Q: How does an antibody grip a surface where charged side chains lie among greasy ones? Covering the greasy parts can strip water from charges that then need partners. The site belongs to an antibiotic biosynthesis monooxygenase from Zymomonas.

Target: MIYEFLQISIKEDTDSEFIAAVEKAKPLFLNSPGCEGLELTRSHEHKGRFCLIIRWASIEAHVEGFRKSDALPKWRALANQYFAEPPRGEHLIPVFEV

Starting antibody Fv: VH: EVQLLESGGGLVQPGGSLRLSCAASGFTFDDYKMSWVRQAPGKGLEWVSSISKSGSKTYYADSVKGRFTISRDNSKNTLYLQMNSLRAEDTAVYYCARLKKIKNSPSYRMDVWGQGTTVTVSS VL: QAVLTQPASLSASPGASASLTCTLRSGFFDDYYHIYWYQQKPGSPPQYLLRYLDDSNKQQGSGVPSRFSGSKDASANAGILLISGLQSEDEADYYCMINDSKGTVFGGGTKLTVL

Modelled complex:
């Protein structure tokens, strides 16, 4: 299991619309083979900054699965208009959980 | 005819200053974001600076921050680049470019380029 | 590490195809970037060729032949410029570019030789 951390900055005063767009996008991720869940967090310190955290069974489930599937452009179509800039992302390997 | 024409290049010593100009014609200048892009001899393209339609927002590459100032005069359809504290690595052809926004995206194409003006920094 | 990486040179025969890659550094997923391509011939300014986000969101530059096309390879985290039916006039330097509201980055360029 690995995490995808996607850092998202949104256009001013679009928080509710963006959150609603991510709600609509849930099936696109959850129905993708190897997706184990997702979480949307909002920055306390920085207005309009979010992190979308997605659990994948493997890096291949994300890179070879979701990113090559029809789900990717559907996800972009729901969220793209709210991005103030292109999201930044990385994969994180769990080391431990307390 | 949409045209961009750069001027103001020349030979200057290290530590010196130059001001580049880019004269725009054939389009509504203040509808467009603008950029400076440079190319050192035998090297690739390097973005230098961009400026918003109104001139209120400016952006710089790290290599030029604090030394270069981009500005525009929309009444004269002219883009400027003030270059201070020039270094040998600033030697390049400097292009101005018009930026066309992509609908529903914070992204731009550089659809019109000038012919360039040459800056040589040499002792 | 450079944000965009292109191979320095590529050679291909007339009539063949050339595939020019533009790899994004880790931390940048190609999924979210419009990748722009520019052609530059000796002694001339660059010229815009095309932009590619995906098959439903792409744009060919005015007068650019249809044998130039864009795509992406998610496994390589890369944009691709495909030039099919290579002609001698396609010999040039090719640059990829990405940007956002605050800045622009070019790749280092690929010199395409047609021989």

A: Every structure and binding outcome here is a computational prediction, not an experimental measurement. The binder mainly uses CDR-L1, which mixes aromatic rings with aspartates. H: and L: mark its heavy and light chains, each numbered sequentially; target residues have no prefix.

Q: Does L:D30N+L:Y32F+L:D100T bind better or worse than the start?

A: Far worse, by prediction, with no reliable pose. It removes L:D30's salt bridge to R67, the hydroxyl of L:Y32, which hydrogen-bonds to W75, and L:D100's charge near E85. Their effects can't be separated.

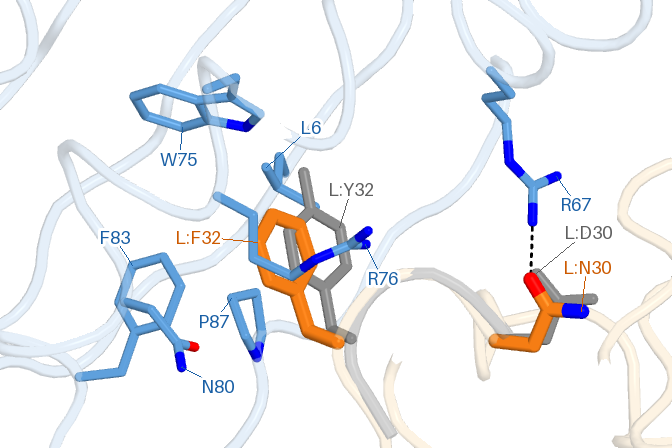
L:Y32F and L:D30N near R67, W75 and F83, with old side chains gray, new ones orange and target residues blue. Only one of the repeated predictions is pictured each time, with dashes for its possible hydrogen bonds; the description keeps to bonds found in a majority of the models.

Q: Would L:D54S outcompete the parent sequence?

A: No, it is predicted to lose. This CDR-L2 aspartate forms a salt bridge with R76, which serine hardly reaches. L:Y32 also loses packing against W75 and R76, so the bridge may organize its surroundings.

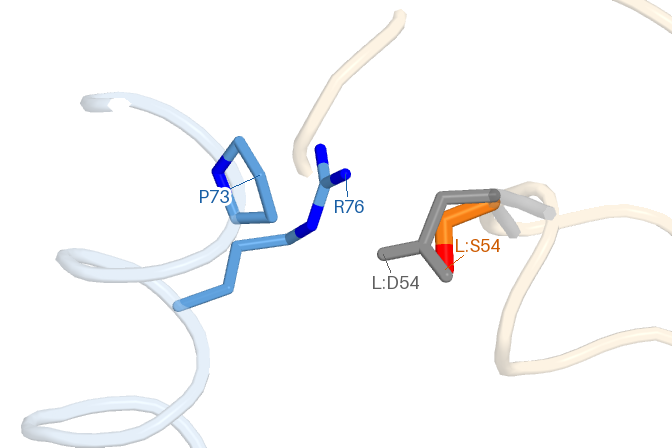
L:D54S beside P73 and R76.

Q: Should L:F29N be avoided?

A: Yes, predicted binding drops sharply, and no convincing pose emerges. The CDR-L1 phenylalanine lies against E4, L6, H62, R67 and G89 through H91. A small polar amide probably can't fill that space.

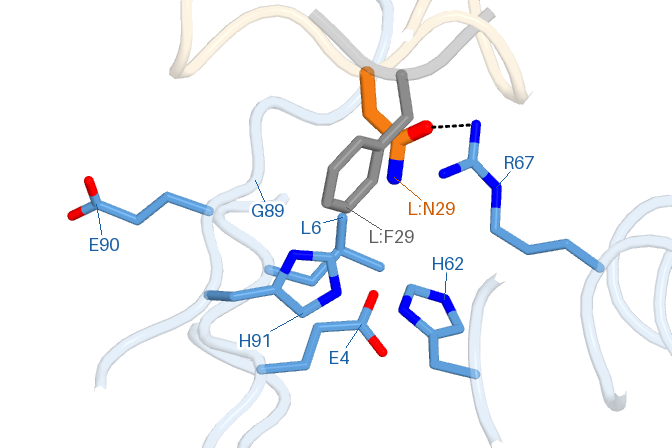
L:F29N among E4, L6, H62 and H91.

Q: Is L:G27A+L:D100N better or worse?

A: Much worse in the prediction, with no trustworthy pose. L:G27 shares a backbone hydrogen bond with G89, and L:D100 in CDR-L3 rests on P86. An added methyl may disturb the backbone pairing, but neither mutation is isolated.

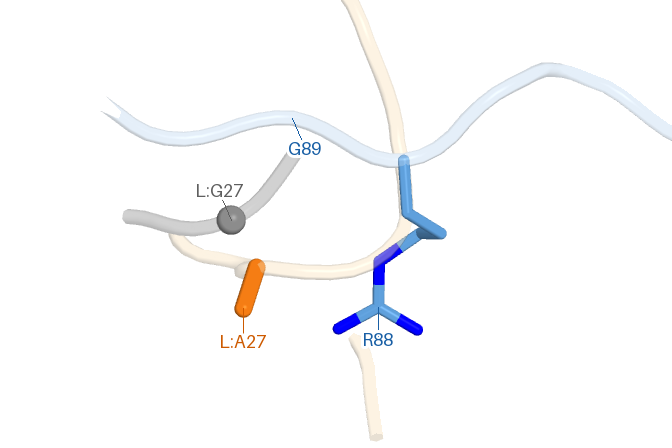
L:G27A near R88 and G89, laid onto the parent's pose.

Q: Would L:F29W outcompete the parent sequence?

A: Yes, it is predicted to. Tryptophan keeps the phenylalanine's contacts except R67, and its larger ring plausibly fills the space by L6 and H62 better. This design becomes the parent sequence.

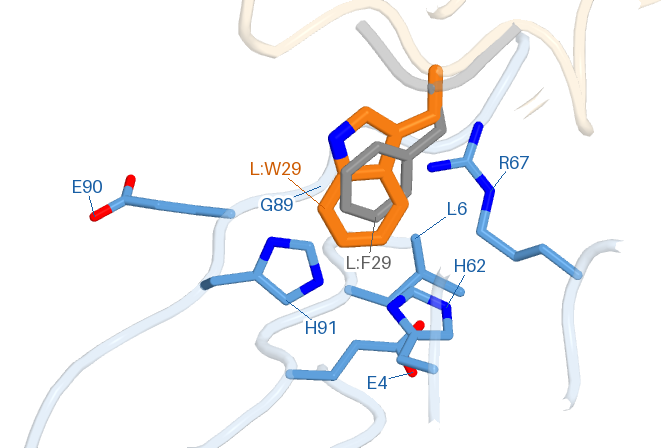
L:F29W among L6, H62, R67 and H91.

Q: Should I avoid H:N104G+L:W29F+L:N57D?

A: Yes, computed binding drops. H:N104 only grazes the target, and L:N57 has no stable contact. Giving up the tryptophan is the likeliest cause, though phenylalanine regains R67.

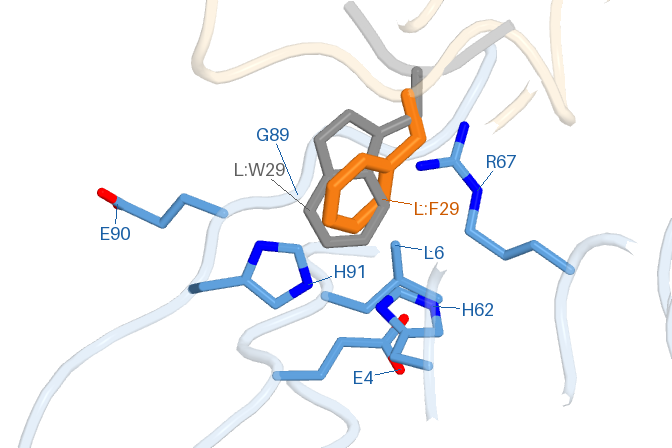
L:W29F among L6, H62, R67 and H91.

Q: If I order L:G103S, should I expect better or worse binding?

A: Expect worse. Neither residue at this CDR-L3 position steadily touches the target, but L:W29 loses E4 and L6, and L:G27 loses a backbone hydrogen bond to R88. That suggests an indirect shift of CDR-L1.

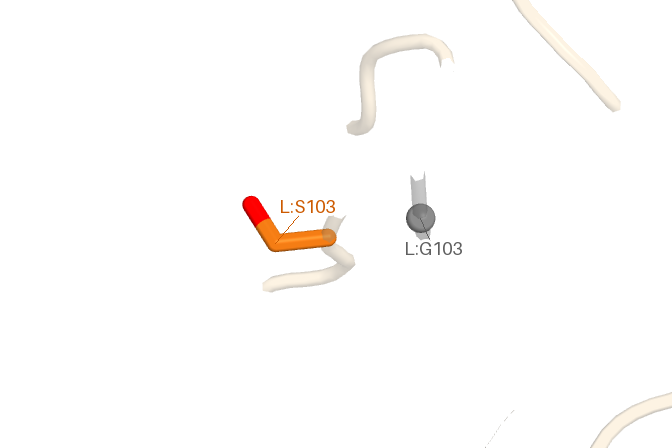
L:G103S, with no target residue close enough to draw.

Q: Would H:P106V+L:D30Y+L:S101R beat the parent sequence?

A: No, it is expected to lose. Valine packs against A84, but tyrosine trades the R67 salt bridge for packing, and arginine gives up L:S101's hydrogen bond to E85. The lost polar pairs may outweigh the packing.

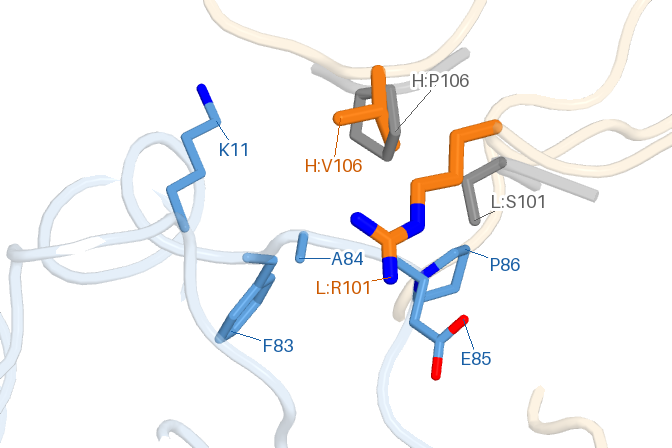
H:P106V and L:S101R near A84, E85 and P86.

Q: Should H:R109E+L:S56A be avoided?

A: No, it boosts predicted binding, and both mutations carry forward. Neither position holds a target contact, yet H:P106 gains packing against F83 and P86. The charge reversal might reposition CDR-H3, though either mutation could be responsible.

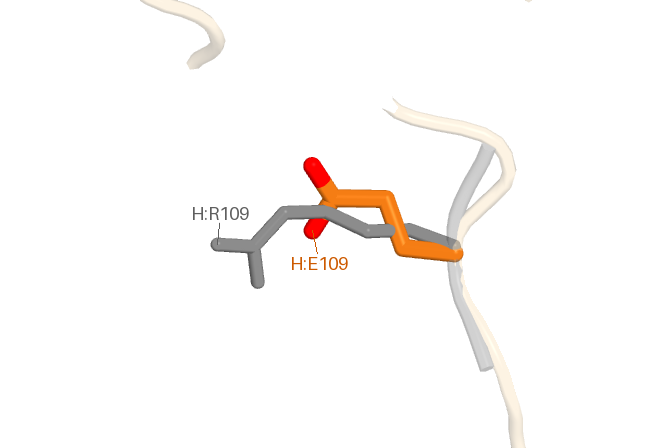
H:R109E, with no target residue close enough to draw.

Q: Does H:P106A bind better or worse?

A: Far worse, as modelled. Proline covers the target loop from F83 to P86, while alanine keeps only E85. The ring probably supplies both contact surface and stiffness to CDR-H3.

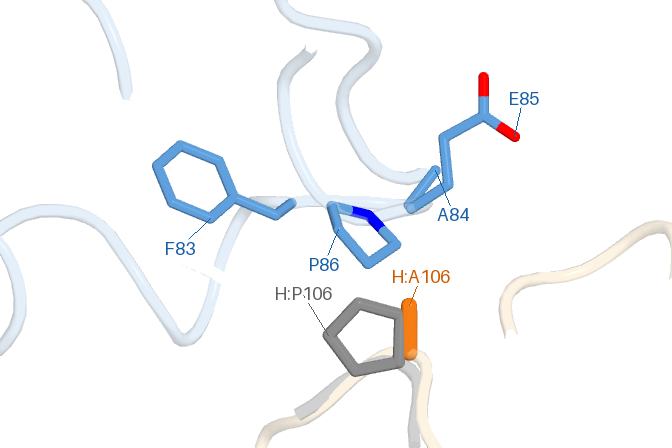
H:P106A beside F83, A84, E85 and P86.

Q: Would H:Y32D+H:I102V+L:T104V outcompete the parent sequence?

A: Yes, the prediction favors it, and it becomes the parent sequence. These positions, in CDR-H1, CDR-H3 and CDR-L3, make no lasting target contact before or after, so contacts don't explain the gain.

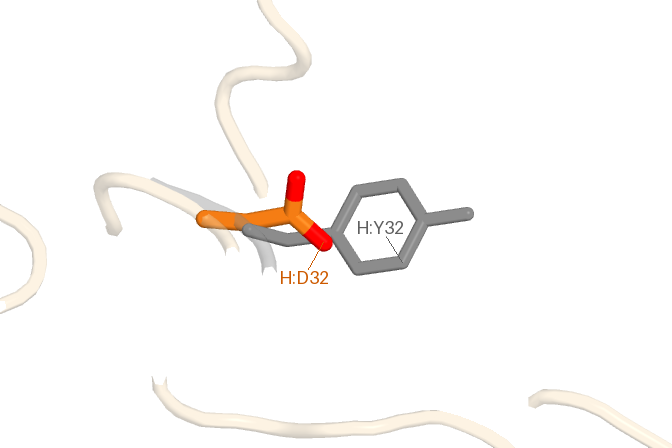
H:Y32D, with no target residue close enough to draw.

Q: Is H:N104Q+L:F28E+L:W29Y one to avoid?

A: Yes, computed binding falls steeply. H:Q104 stays peripheral, L:E28 replaces packing against R88 with a salt bridge, and L:Y29 hydrogen-bonds to E4 but loses E90. New polar pairs apparently don't repay the lost aromatic surface.

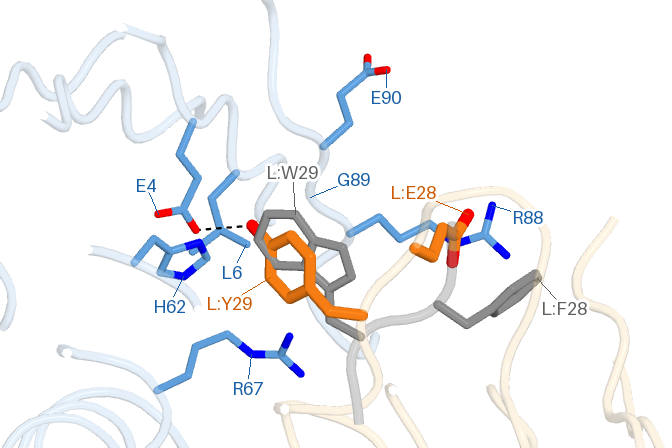
L:W29Y and L:F28E near E4, L6, H62 and R88.

Q: Is L:D54Y+L:N99K better or worse?

A: Predicted binding is much worse, with no dependable pose. Tyrosine can't keep L:D54's salt bridge to R76, and lysine adds charge where L:N99 skims P86. The result for L:D54S makes the lost bridge a suspect.

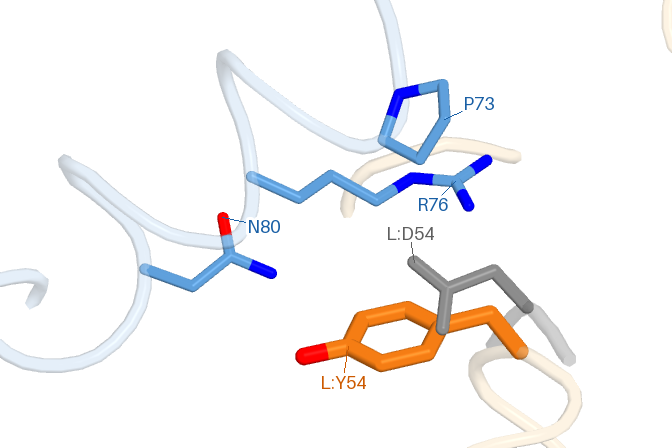
L:D54Y near P73, R76 and N80.

Q: Would L:G27D+L:Y33K+L:L53D beat the parent sequence?

A: No, it is predicted to lose badly, and its pose is uncertain. Charges replace the glycine bonded to R88, the ring on P86 and the leucine against R76. Burying any of them could be costly.

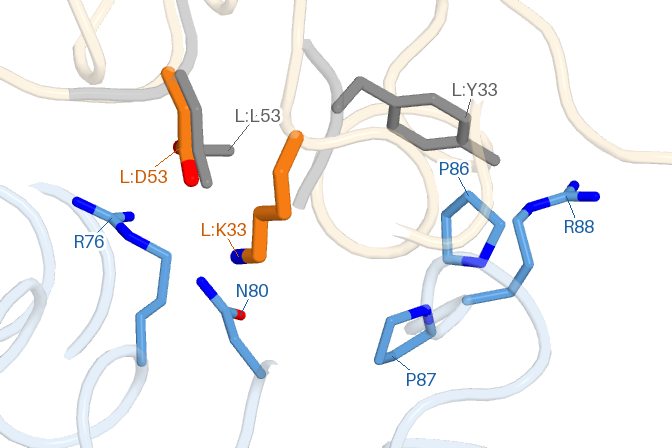
L:Y33K and L:L53D near R76 and P86, laid onto the parent's pose.

Q: Should L:G27W+L:D30Q+L:D100H be avoided?

A: Yes, modelled binding drops greatly. L:W27's backbone bonds to G89 instead of R88, and L:H100 hydrogen-bonds to R88. But L:Q30 forfeits the R67 salt bridge and L:S75 loses E64, perhaps loosening the hold on the helical side.

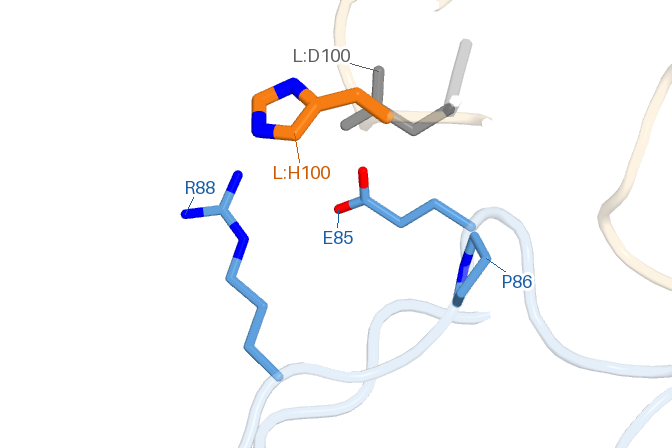
L:D100H beside E85, P86 and R88.

Q: Does L:D31G bind better or worse?

A: Far worse, by prediction, and in a different pose. The aspartate forms a salt bridge with R67, packs against L72 and makes a backbone hydrogen bond to R76. Glycine merely brushes N80, suggesting that the aspartate anchors CDR-L1.

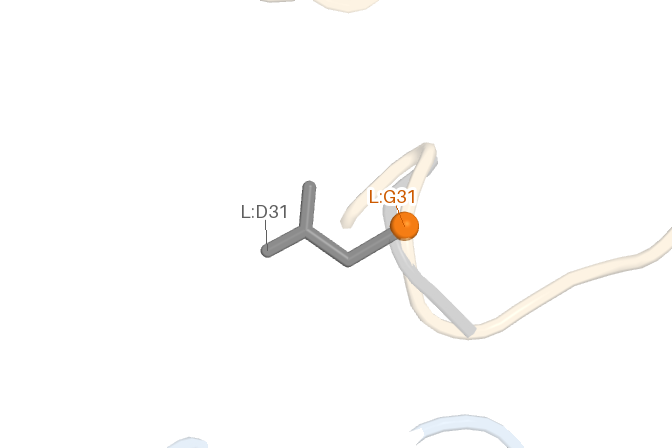
L:D31G, with the parent laid onto the new pose and no target residue close enough to draw.

Q: Would L:G27F outcompete the parent sequence?

A: No, it is expected to fall far behind. The backbone hydrogen bond to R88 disappears, phenylalanine only grazes G89 and E90, and L:W29 loses L6. Despite new contacts elsewhere, bulk here seems to displace the loop.

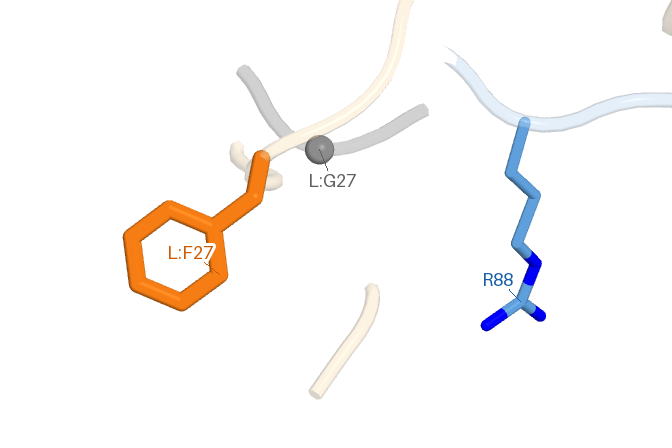
L:G27F beside R88.

Q: Which design is best overall?

A: The one carrying H:Y32D+H:I102V+H:R109E+L:F29W+L:S56A+L:T104V. It is predicted to bind far better than the start, with a confidently modelled interface.

Its sequence: VH: EVQLLESGGGLVQPGGSLRLSCAASGFTFDDDKMSWVRQAPGKGLEWVSSISKSGSKTYYADSVKGRFTISRDNSKNTLYLQMNSLRAEDTAVYYCARLKKVKNSPSYEMDVWGQGTTVTVSS VL: QAVLTQPASLSASPGASASLTCTLRSGFWDDYYHIYWYQQKPGSPPQYLLRYLDDANKQQGSGVPSRFSGSKDASANAGILLISGLQSEDEADYYCMINDSKGVVFGGGTKLTVL

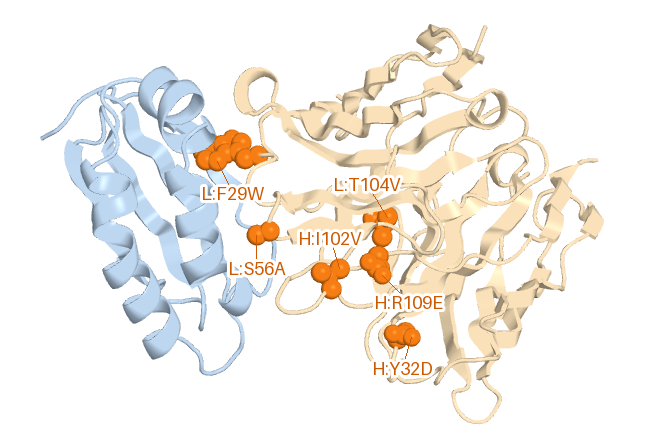
The final complex, with the target pale blue, the binder pale orange and side chains that differ from the start as orange spheres.

Q: What does this target want from a binder?

A: The predictions favor a large aromatic at L:29, preferably tryptophan, against L6, H62 and H91. They also favor aspartates at L:31 and L:54 to pair with R67 and R76, glycine at L:27 beside the R88 strand, and proline at H:106 over the F83 to P86 loop.

Keeping L:D30, L:L53 and the rings of L:F28, L:Y32 and L:Y33 also looks favorable, though that evidence comes only from combined mutations. Changes away from the contacts can help or hurt. The predictions argue against adding bulk at L:27, shrinking L:29 or removing the acids that meet R67 and R76, even when new hydrogen bonds appear elsewhere.